Reshaping a nanobody's interface with a Microbacteriaceae glucokinase

The starting design is a 121-residue nanobody, modelled with all three of its CDR loops against a glucokinase from Microbacteriaceae. Every structure and effect described here comes from computation rather than measurement.

Target sequence, possibly one domain of the enzyme: MASVAILVNGLPGSGKSSLARQLGGILGAPVLAKDALKESFGELLPDGDSARLGGIAMDTLWRLAAETEGGVIVDAVLDRSRDLEFARRGLEVAGSPRTVELWCEVPVEVARERFAARQPSRAGVHRDWDAAFEAFQPLALGPVVRVDTSGPVEFEALVLELGSHFL

Starting nanobody, numbered sequentially rather than by an antibody scheme: QVQLVESGGGLVQAGGSLRLSCAASGRTSRLKIAGWFRQAPGKEREFVAVVILASGITDYAHSVKGRFTISRDNAKNTVYLQMNSLKPEDTAVYYCAVAYGFARRDEFDYWGQGTQVTVSS

Predicted structure:
């Protein structure tokens, strides 16, 4: 069961996956990435519905978090109005960890540009840019720390700020 | 599953220095953080310092910042506390603690038995 969860959230293209991976190395914590799971499932089921595979990927992610000890990093795009109750139940499955949410902030146009520059998924399961992404909000199921990911991230300062929310 | 052995405590004059060591044995490969805590007579146990074992990033209690340095040697499974410019107020039993998760409070999973540090005037 996870005792601590760091939700690395933000718009598609906000740089959340790069931040999550680097933070995982710095903390020595496992990084559970929804897109990695969804891509694997899409390779197994190439005709599968993208939204359903995304839901299966999130369900799997929460169950994997339950198999961890201590801290876990969750890398997913989660919107308060769309995903709040699913994420609340998922965190219960993971062990009701103390949770901090990192909201990766960039200008919307930077996020859209980065998203458009991504390599196509081998399975084709990731969606095109949706204007609705621009209205996404953090879950706010715990403290929200906003992180400027338009440039280099100051990881020592970030780690110290994260520690203040777990103490 | 993890045993911690502290050493290096003792009696020292104010202004002096001591170096504490904490050797970990057992299932150490999954440990993520190590820290030092202290408890003076009649007081609650308080945080002193923490280090993230993977990266070496540290944090300190305000009362010891600039005087104490926590470090680690992952190859030896050992954590150190270098204590400089010691004051009588630093007199306490010092405890090493380690955790599998990112925590700086009573959520540490394993604790040492403690080593006495006494700073005389």
């Amino acid at each position: 069961m996870a005792s601590v969860a760091i939700l690395v959230n933000g718009l598609p293209g906000s740089g959340k996956s790069s931040l999550a991976r680097q933070l995982g190395g710095i903390l020595g914590a496992p990084v559970l990435a929804k897109d990695a799971l969804k891509e694997s499932f899409g390779e197994l089921l190439p005709d599968g519905d993208s939204a359903r595979l995304g839901g299966i990927a999130m369900d799997t992610l929460w169950r994997l978090a339950a198999e961890t000890e201590g801290g876990v990093i969750v890398d997913a795009v989660l919107d308060r109005s769309r995903d709040l109750e699913f994420a609340r139940r998922g965190l219960e499955v993971a062990g009701s960890p103390r949770t901090v949410e990192l909201w990766c902030e960039v200008p919307v146009e930077v996020a859209r540009e980065r998203f458009a520059a991504r390599q196509p998924s081998r399975a084709g399961v990731h969606r095109d840019w949706d204007a609705a992404f621009e209205a996404f909000q953090p879950l706010a199921l715990g403290p929200v720390v906003r992180v400027d990911t338009s440039g280099p991230v100051e990881f020592e300062a970030l780690v110290l700020e994260l520690g203040s929310h777990f103490l | 599953q993890v045993q911690l052995v502290e050493s290096g405590g003792g009696l020292v004059q104010a202004g002096g220095s001591l170096r504490l060591s904490c050797a970990a044995s057992g299932r150490t490969s999954r440990l993520k953080i190590a820290g030092w805590f202290r408890q003076a007579p009649g007081k609650e146990r308080e945080f002193v310092a923490v280090v993230i074992l993977a990266s070496g990033i540290t944090d300190y209690a305000h009362s010891v910042k600039g005087r104490f340095t926590i470090s680690r040697d992952n190859a030896k499974n050992t954590v150190y506390l270098q204590m400089n410019s010691l004051k009588p107020e630093d007199t306490a039993v010092y405890y090493c603690a380690v955790a599998y998760g990112f925590a700086r409070r009573d959520e540490f999973d394993y604790w040492g038995q403690g080593t006495q540090v006494t700073v005389s005037s």

In CDR1, R30 forms a salt bridge with target E69, and K32 hydrogen-bonds to the backbone of target G28. CDR2 spans two helices: I52 rests on target L27, S55 hydrogen-bonds to the backbone of target I26, I57 meets target E156 and V159, and D59 lies against target L160. In CDR3, F102 contacts target L27 and F166, R104 leans on target L167, and E107 pairs with target R98. Each step makes substitutions in the nanobody and is compared with the baseline, the best design up to that point.

Is binding impaired by Y100D with R105K? Yes, severely, according to the prediction. In the baseline, Y100 only grazes target E69, G70 and G71, while R105 brushes target F166 and L167. The variant has no reliable pose. An aspartate near E69 could be repelled, but the effects of the two substitutions cannot be separated.

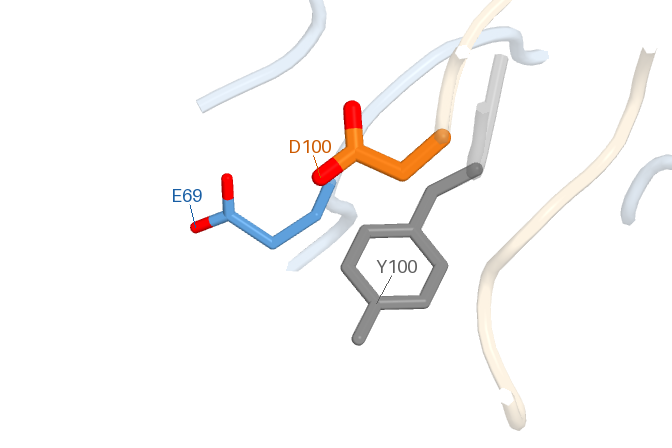
Y100D beside target E69, with the old side chain gray, the new one orange and target residues blue, as in all the close-ups. Only one of the repeated predictions is pictured each time, with dashes for its possible hydrogen bonds; a bond that most other predictions lack is treated as absent in the text.

What verdict describes the predicted effect of R30K with R104G? Decline. R30 supplies the salt bridge to target E69, and R104 rests on target L167. Lysine keeps the charge with less reach, and glycine removes a side chain altogether. Either could matter, and the variant's placement is too uncertain to say which.

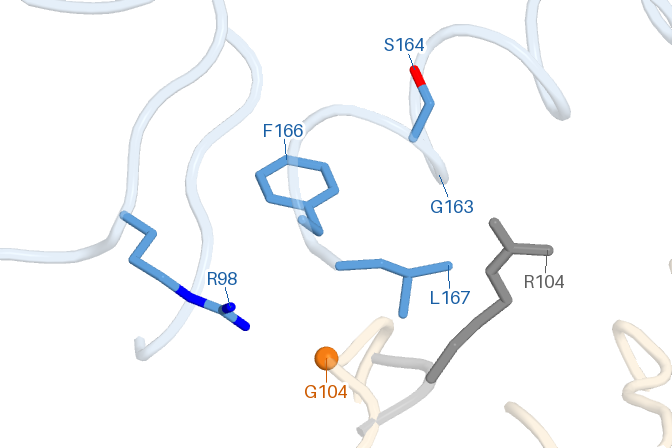
R104G, laid onto the baseline pose, with target R98, G163, F166 and L167.

Gain, loss or no change from I52L? A predicted loss. I52 sits against target L27, and with leucine the nanobody finds no dependable pose. The two side chains are equally large and similarly hydrophobic, so the position of the branch probably matters for the fit or for the shape of CDR2.

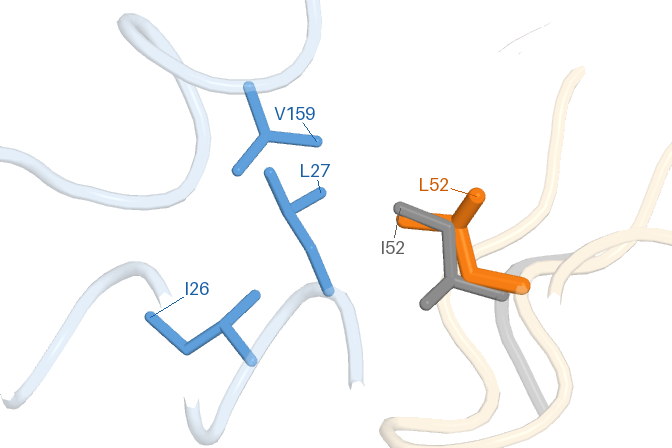
I52L with target I26, L27 and V159.

Does binding rise after K32Y with S55L? No, it is predicted to fall steeply. K32 and S55 hydrogen-bond to the backbone of target G28 and I26, respectively, and the variant cannot be placed with confidence. Tyrosine is stiffer than lysine and leucine has no hydroxyl, so either backbone contact may be at risk.

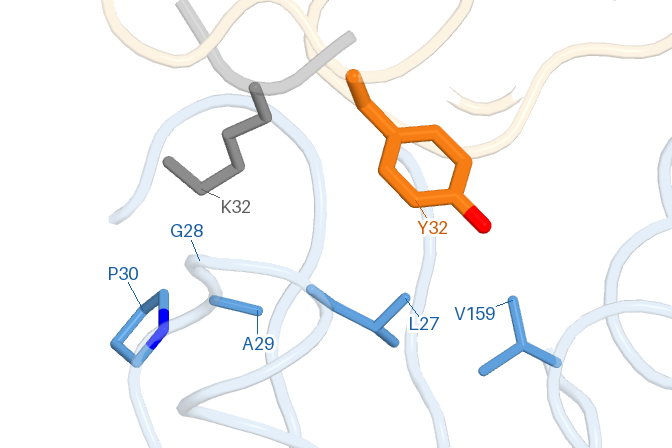
K32Y with target L27, G28, A29 and P30.

How do S55G and Y100H affect the thermodynamic favourability of binding? It goes down in the prediction. G55 still hydrogen-bonds to target I26, backbone to backbone, but loses serine's packing there, although nanobody I57 now reaches I26. H100 gives up tyrosine's light touch on target E69, G70 and G71. Either loss could contribute.

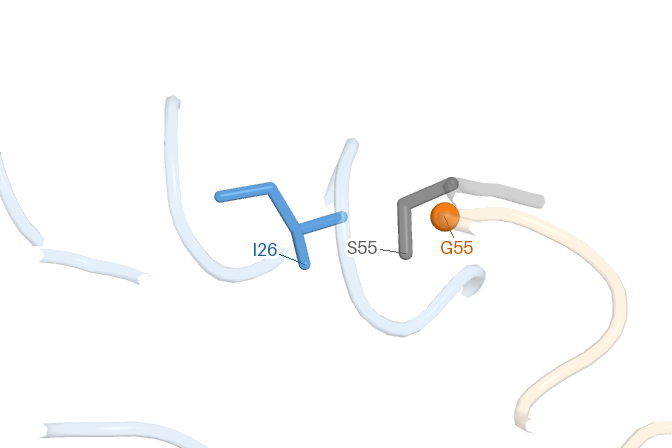
S55G beside target I26.

Is binding impaired by K32R with R104M? Not at all; it is predicted to be enhanced. R32 keeps the hydrogen bond to the backbone of target G28 and adds one to the backbone of E69, a span that suits arginine's broad, donor-rich tip. M104 rests on target G163 instead of L167. Nanobody F102 also gains target V4 and I6, and A103 meets target F166. The credit belongs to the pair, and both enter the baseline.

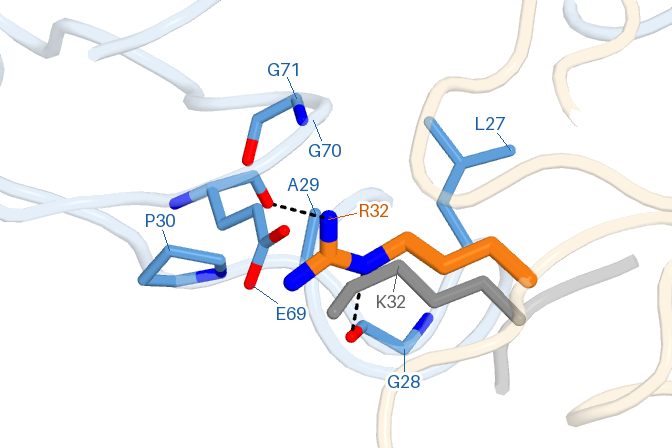
K32R with target G28, E69 and their neighbours.

What is the predicted consequence of F102W with D106L? Decline, and a large one. F102 contacts target V4, I6, L27, A29, G71 and F166. The larger W102 keeps I6, L27 and F166 but trades the rest for V159, L162 and G163. L106 loses the salt bridge that D106 makes with target R98 and only skims L167, while nanobody A103 leaves target F166. The shifted ring and the missing charge are both plausible causes.

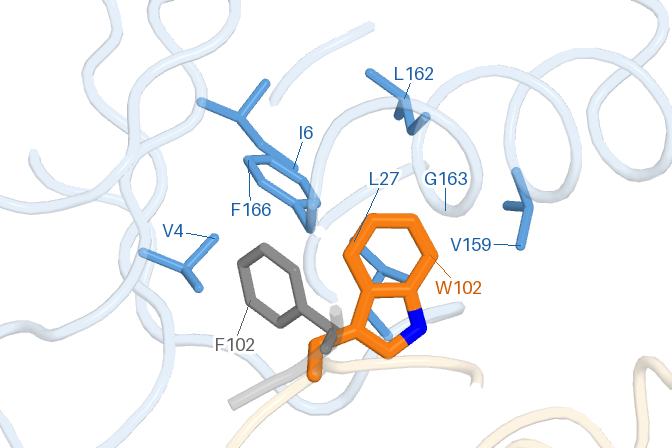
F102W among target V4, I6, L27, V159, L162, G163 and F166.

Gain, loss or no change from G101F with M104R? A predicted gain. G101 hardly meets the target, whereas F101 nestles against target V4, I6, L27, A29, G70 and G71, apparently filling a hydrophobic hollow. Nanobody F102 gives up V4 and I6 and picks up target L162 and G163. R104 leaves G163, forms a backbone-to-backbone hydrogen bond with target F166 and lies against target R98 despite their shared positive charge. A salt bridge from nanobody R27 to target E69 disappears. The new ring is an appealing explanation, though this step does not isolate it. Both substitutions join the baseline.

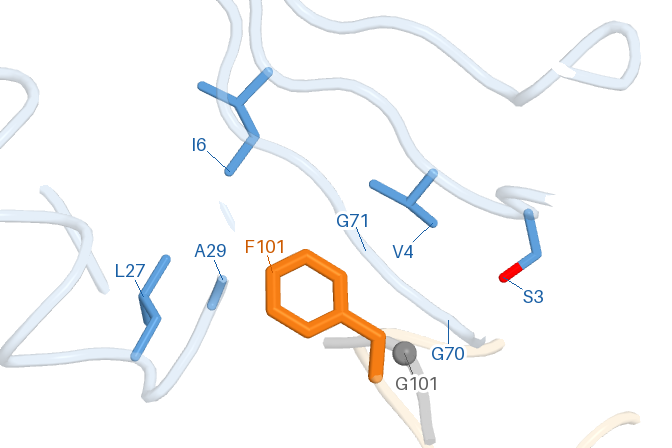
G101F with target V4, I6, L27, A29, G70 and G71.

Does binding rise after A54N? Yes, it is predicted to rise. A54 makes only glancing contact with target G25 through G28. N54 hydrogen-bonds to the backbone of G25 and settles against L27 and G28. Backbone carbonyls at the end of a helix often lack partners, which probably suits a short amide. N54 is carried forward.

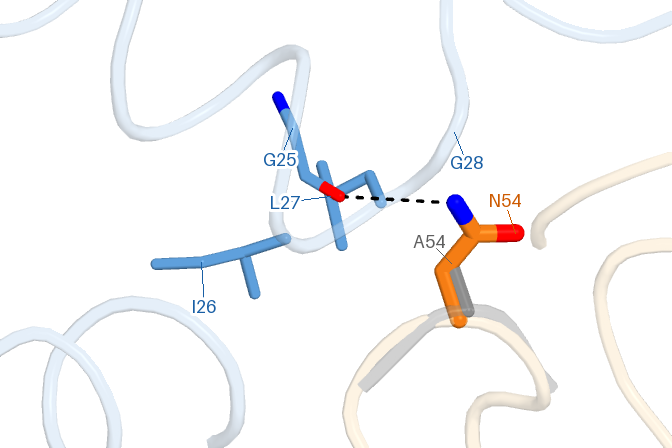
A54N with target G25, I26, L27 and G28.

How does F101H affect the thermodynamic favourability of binding? The computed favourability drops sharply. H101 retains target V4 and G70 but loses I6, L27, A29 and G71. Nanobody F102 shifts back from target L162 and G163 to V4 and I6, and N54 loses target L27. The returning salt bridge between nanobody R27 and target E69 does not make up for this. This single substitution suggests that the hollow needs a nonpolar ring, and that histidine is too small or too polar.

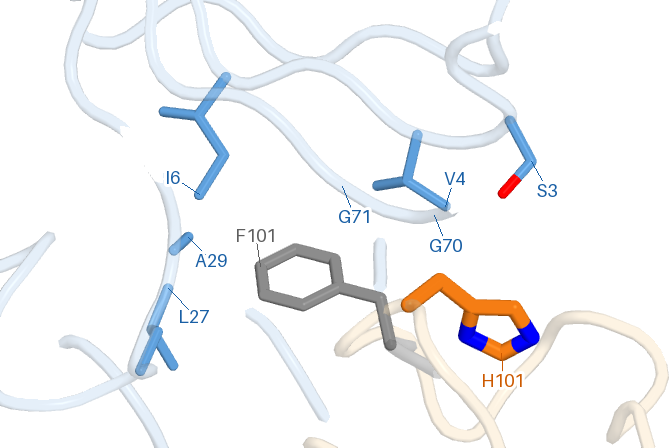
F101H with target V4, I6, L27, A29, G70 and G71.

Is binding impaired by S55L with T58I? Yes, the predicted impairment is large. S55 both touches and hydrogen-bonds to target I26, while T58 barely reaches target L160. No trustworthy pose emerges. S55L also appears alongside K32Y with a similar result, which casts suspicion on leucine here, though it is not tested alone.

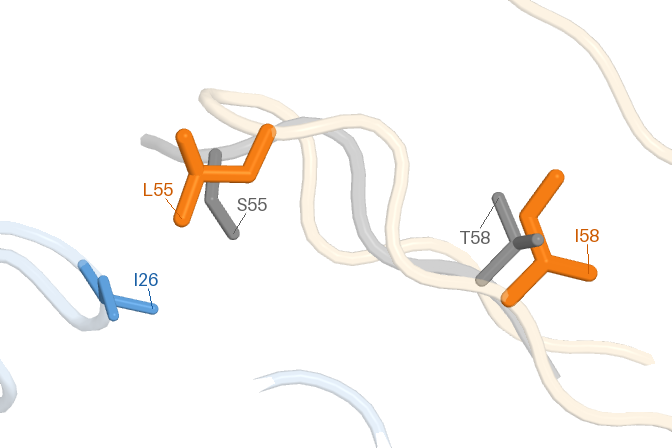
S55L and T58I, with target I26.

What verdict sums up the predicted effect of N54R? Decline, by a wide margin. R54 lies against target I26 and G28, but asparagine's hydrogen bond to G25 and its contact with L27 are gone. A salt bridge gained between nanobody E107 and target R98 does not compensate. Arginine can donate hydrogen bonds, but it is probably too long to deliver one here.

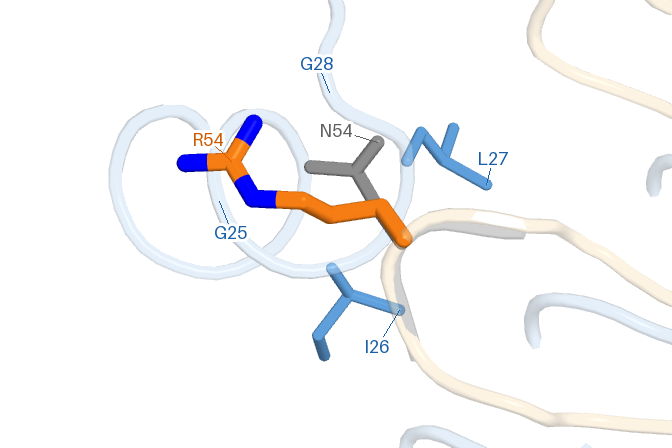
N54R with target G25, I26, L27 and G28.

Gain, loss or no change from R30P? The prediction is a loss. R30 forms a salt bridge with target E69, which the new proline scarcely touches. Nanobody R27 pairs with E69 instead, and N54 slips off target L27. The replacement bridge seems not to be equivalent, and proline may also distort CDR1.

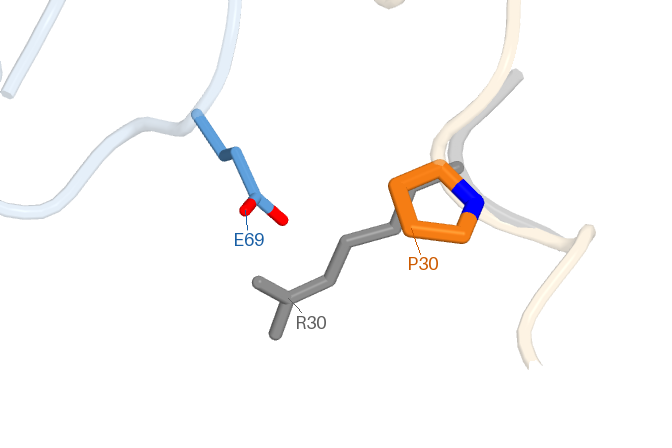
R30P beside target E69.

Does binding rise after N54Y with F102D? No, a steep fall is predicted. N54 provides the hydrogen bond to target G25, and F102 covers target L27, L162, G163 and F166. The variant has no convincing pose. Tyrosine replaces a compact amide with a bulky ring, and aspartate would put a charge against a hydrophobic surface, so both are suspect.

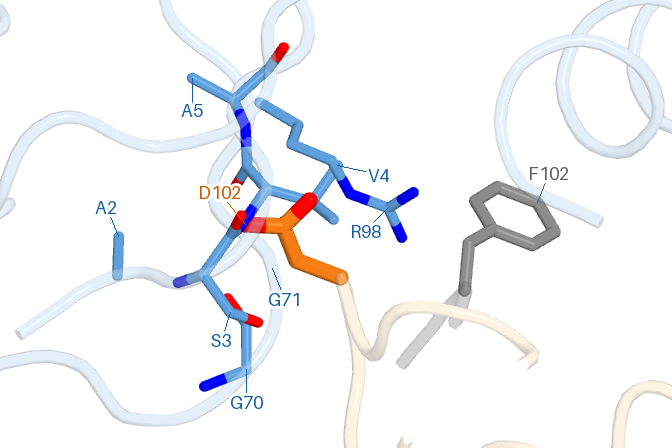
F102D, laid onto the baseline pose, with target V4, G70, G71 and R98.

How does F108W affect the thermodynamic favourability of binding? It is essentially unaffected in the prediction. Neither ring makes lasting contact with the target, which probably explains the tolerance. Nanobody F102 loses target L162 at little apparent cost. With no clear gain, the baseline keeps F108.

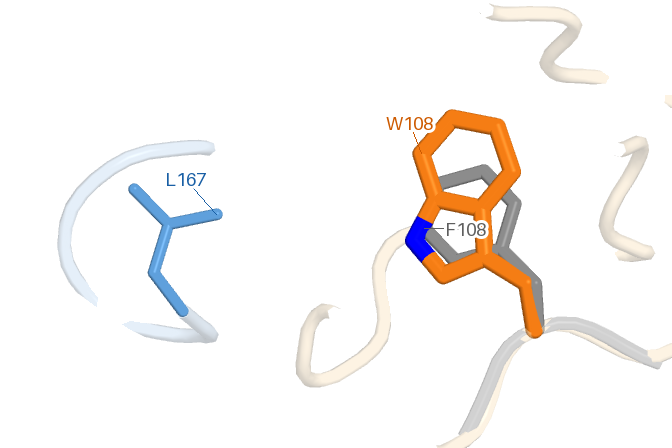
F108W with target L167.

Is binding impaired by S55A with I57V? Yes, it is predicted to be weaker. A55 still touches target I26 but loses serine's hydrogen bond. The shorter V57 retains target E156 and L160 but no longer reaches V159. Each substitution trims away an interaction, and their shares of the cost are unknown.

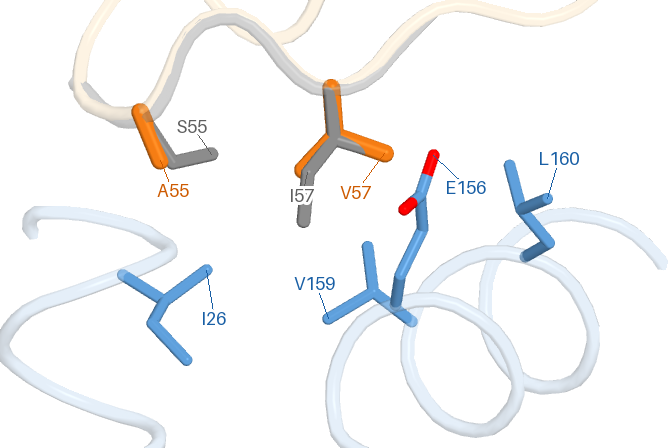
I57V and S55A with target I26, E156, V159 and L160.

What is the predicted consequence of N54M with F102M? Decline, and a pronounced one. M54 keeps target L27 and G28 but lacks the hydrogen bond to G25. M102 keeps target L27, L162 and F166 but loses G163. Nanobody A103 gains a backbone hydrogen bond with target L167, and E107 pairs with target R98, yet these do not offset the loss. Flexible hydrophobic chains may be poor stand-ins for the amide, the ring or both.

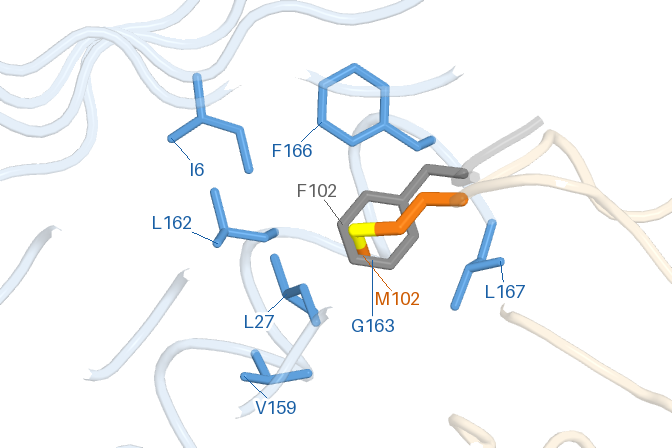
F102M with target I6, L27, V159, L162, G163, F166 and L167.

The best design overall is the baseline reached with A54N. It differs from the start by K32R, A54N and G101F, since position 104 returns to arginine. Its interface is confidently modelled, and its predicted binding is far better than that of the starting design.

Final nanobody: QVQLVESGGGLVQAGGSLRLSCAASGRTSRLRIAGWFRQAPGKEREFVAVVILNSGITDYAHSVKGRFTISRDNAKNTVYLQMNSLKPEDTAVYYCAVAYFFARRDEFDYWGQGTQVTVSS

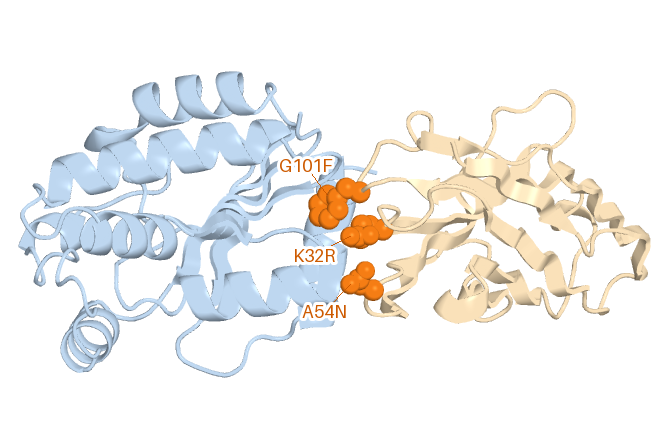
The whole final complex, with the target pale blue, the nanobody pale orange and the side chains that differ from the start as orange spheres.

Against this target, the predictions favour a hydrophobic centre with well-placed polar contacts around it. The centre is nanobody F101 against target V4, I6, L27 and A29, with F102 against target L27, L162, G163 and F166. Isoleucine at 52 adds to the cover of target L27, and isoleucine at 57 reaches V159. Around these, the favoured residues are asparagine at 54 for the backbone of target G25, serine at 55 for that of I26, arginine at 32 for that of G28, and arginine at 30 for the charge of E69. The support for the choices at 32, 55, 57 and 102 is less direct, because those positions change only in pairs.

The predictions argue most directly against histidine at 101, arginine at 54, leucine at 52 and proline at 30. They also suggest caution with any bulky residue at 54 or 55 and with replacing the phenylalanine at 102. Position 108 tolerates a larger ring but gains nothing from it.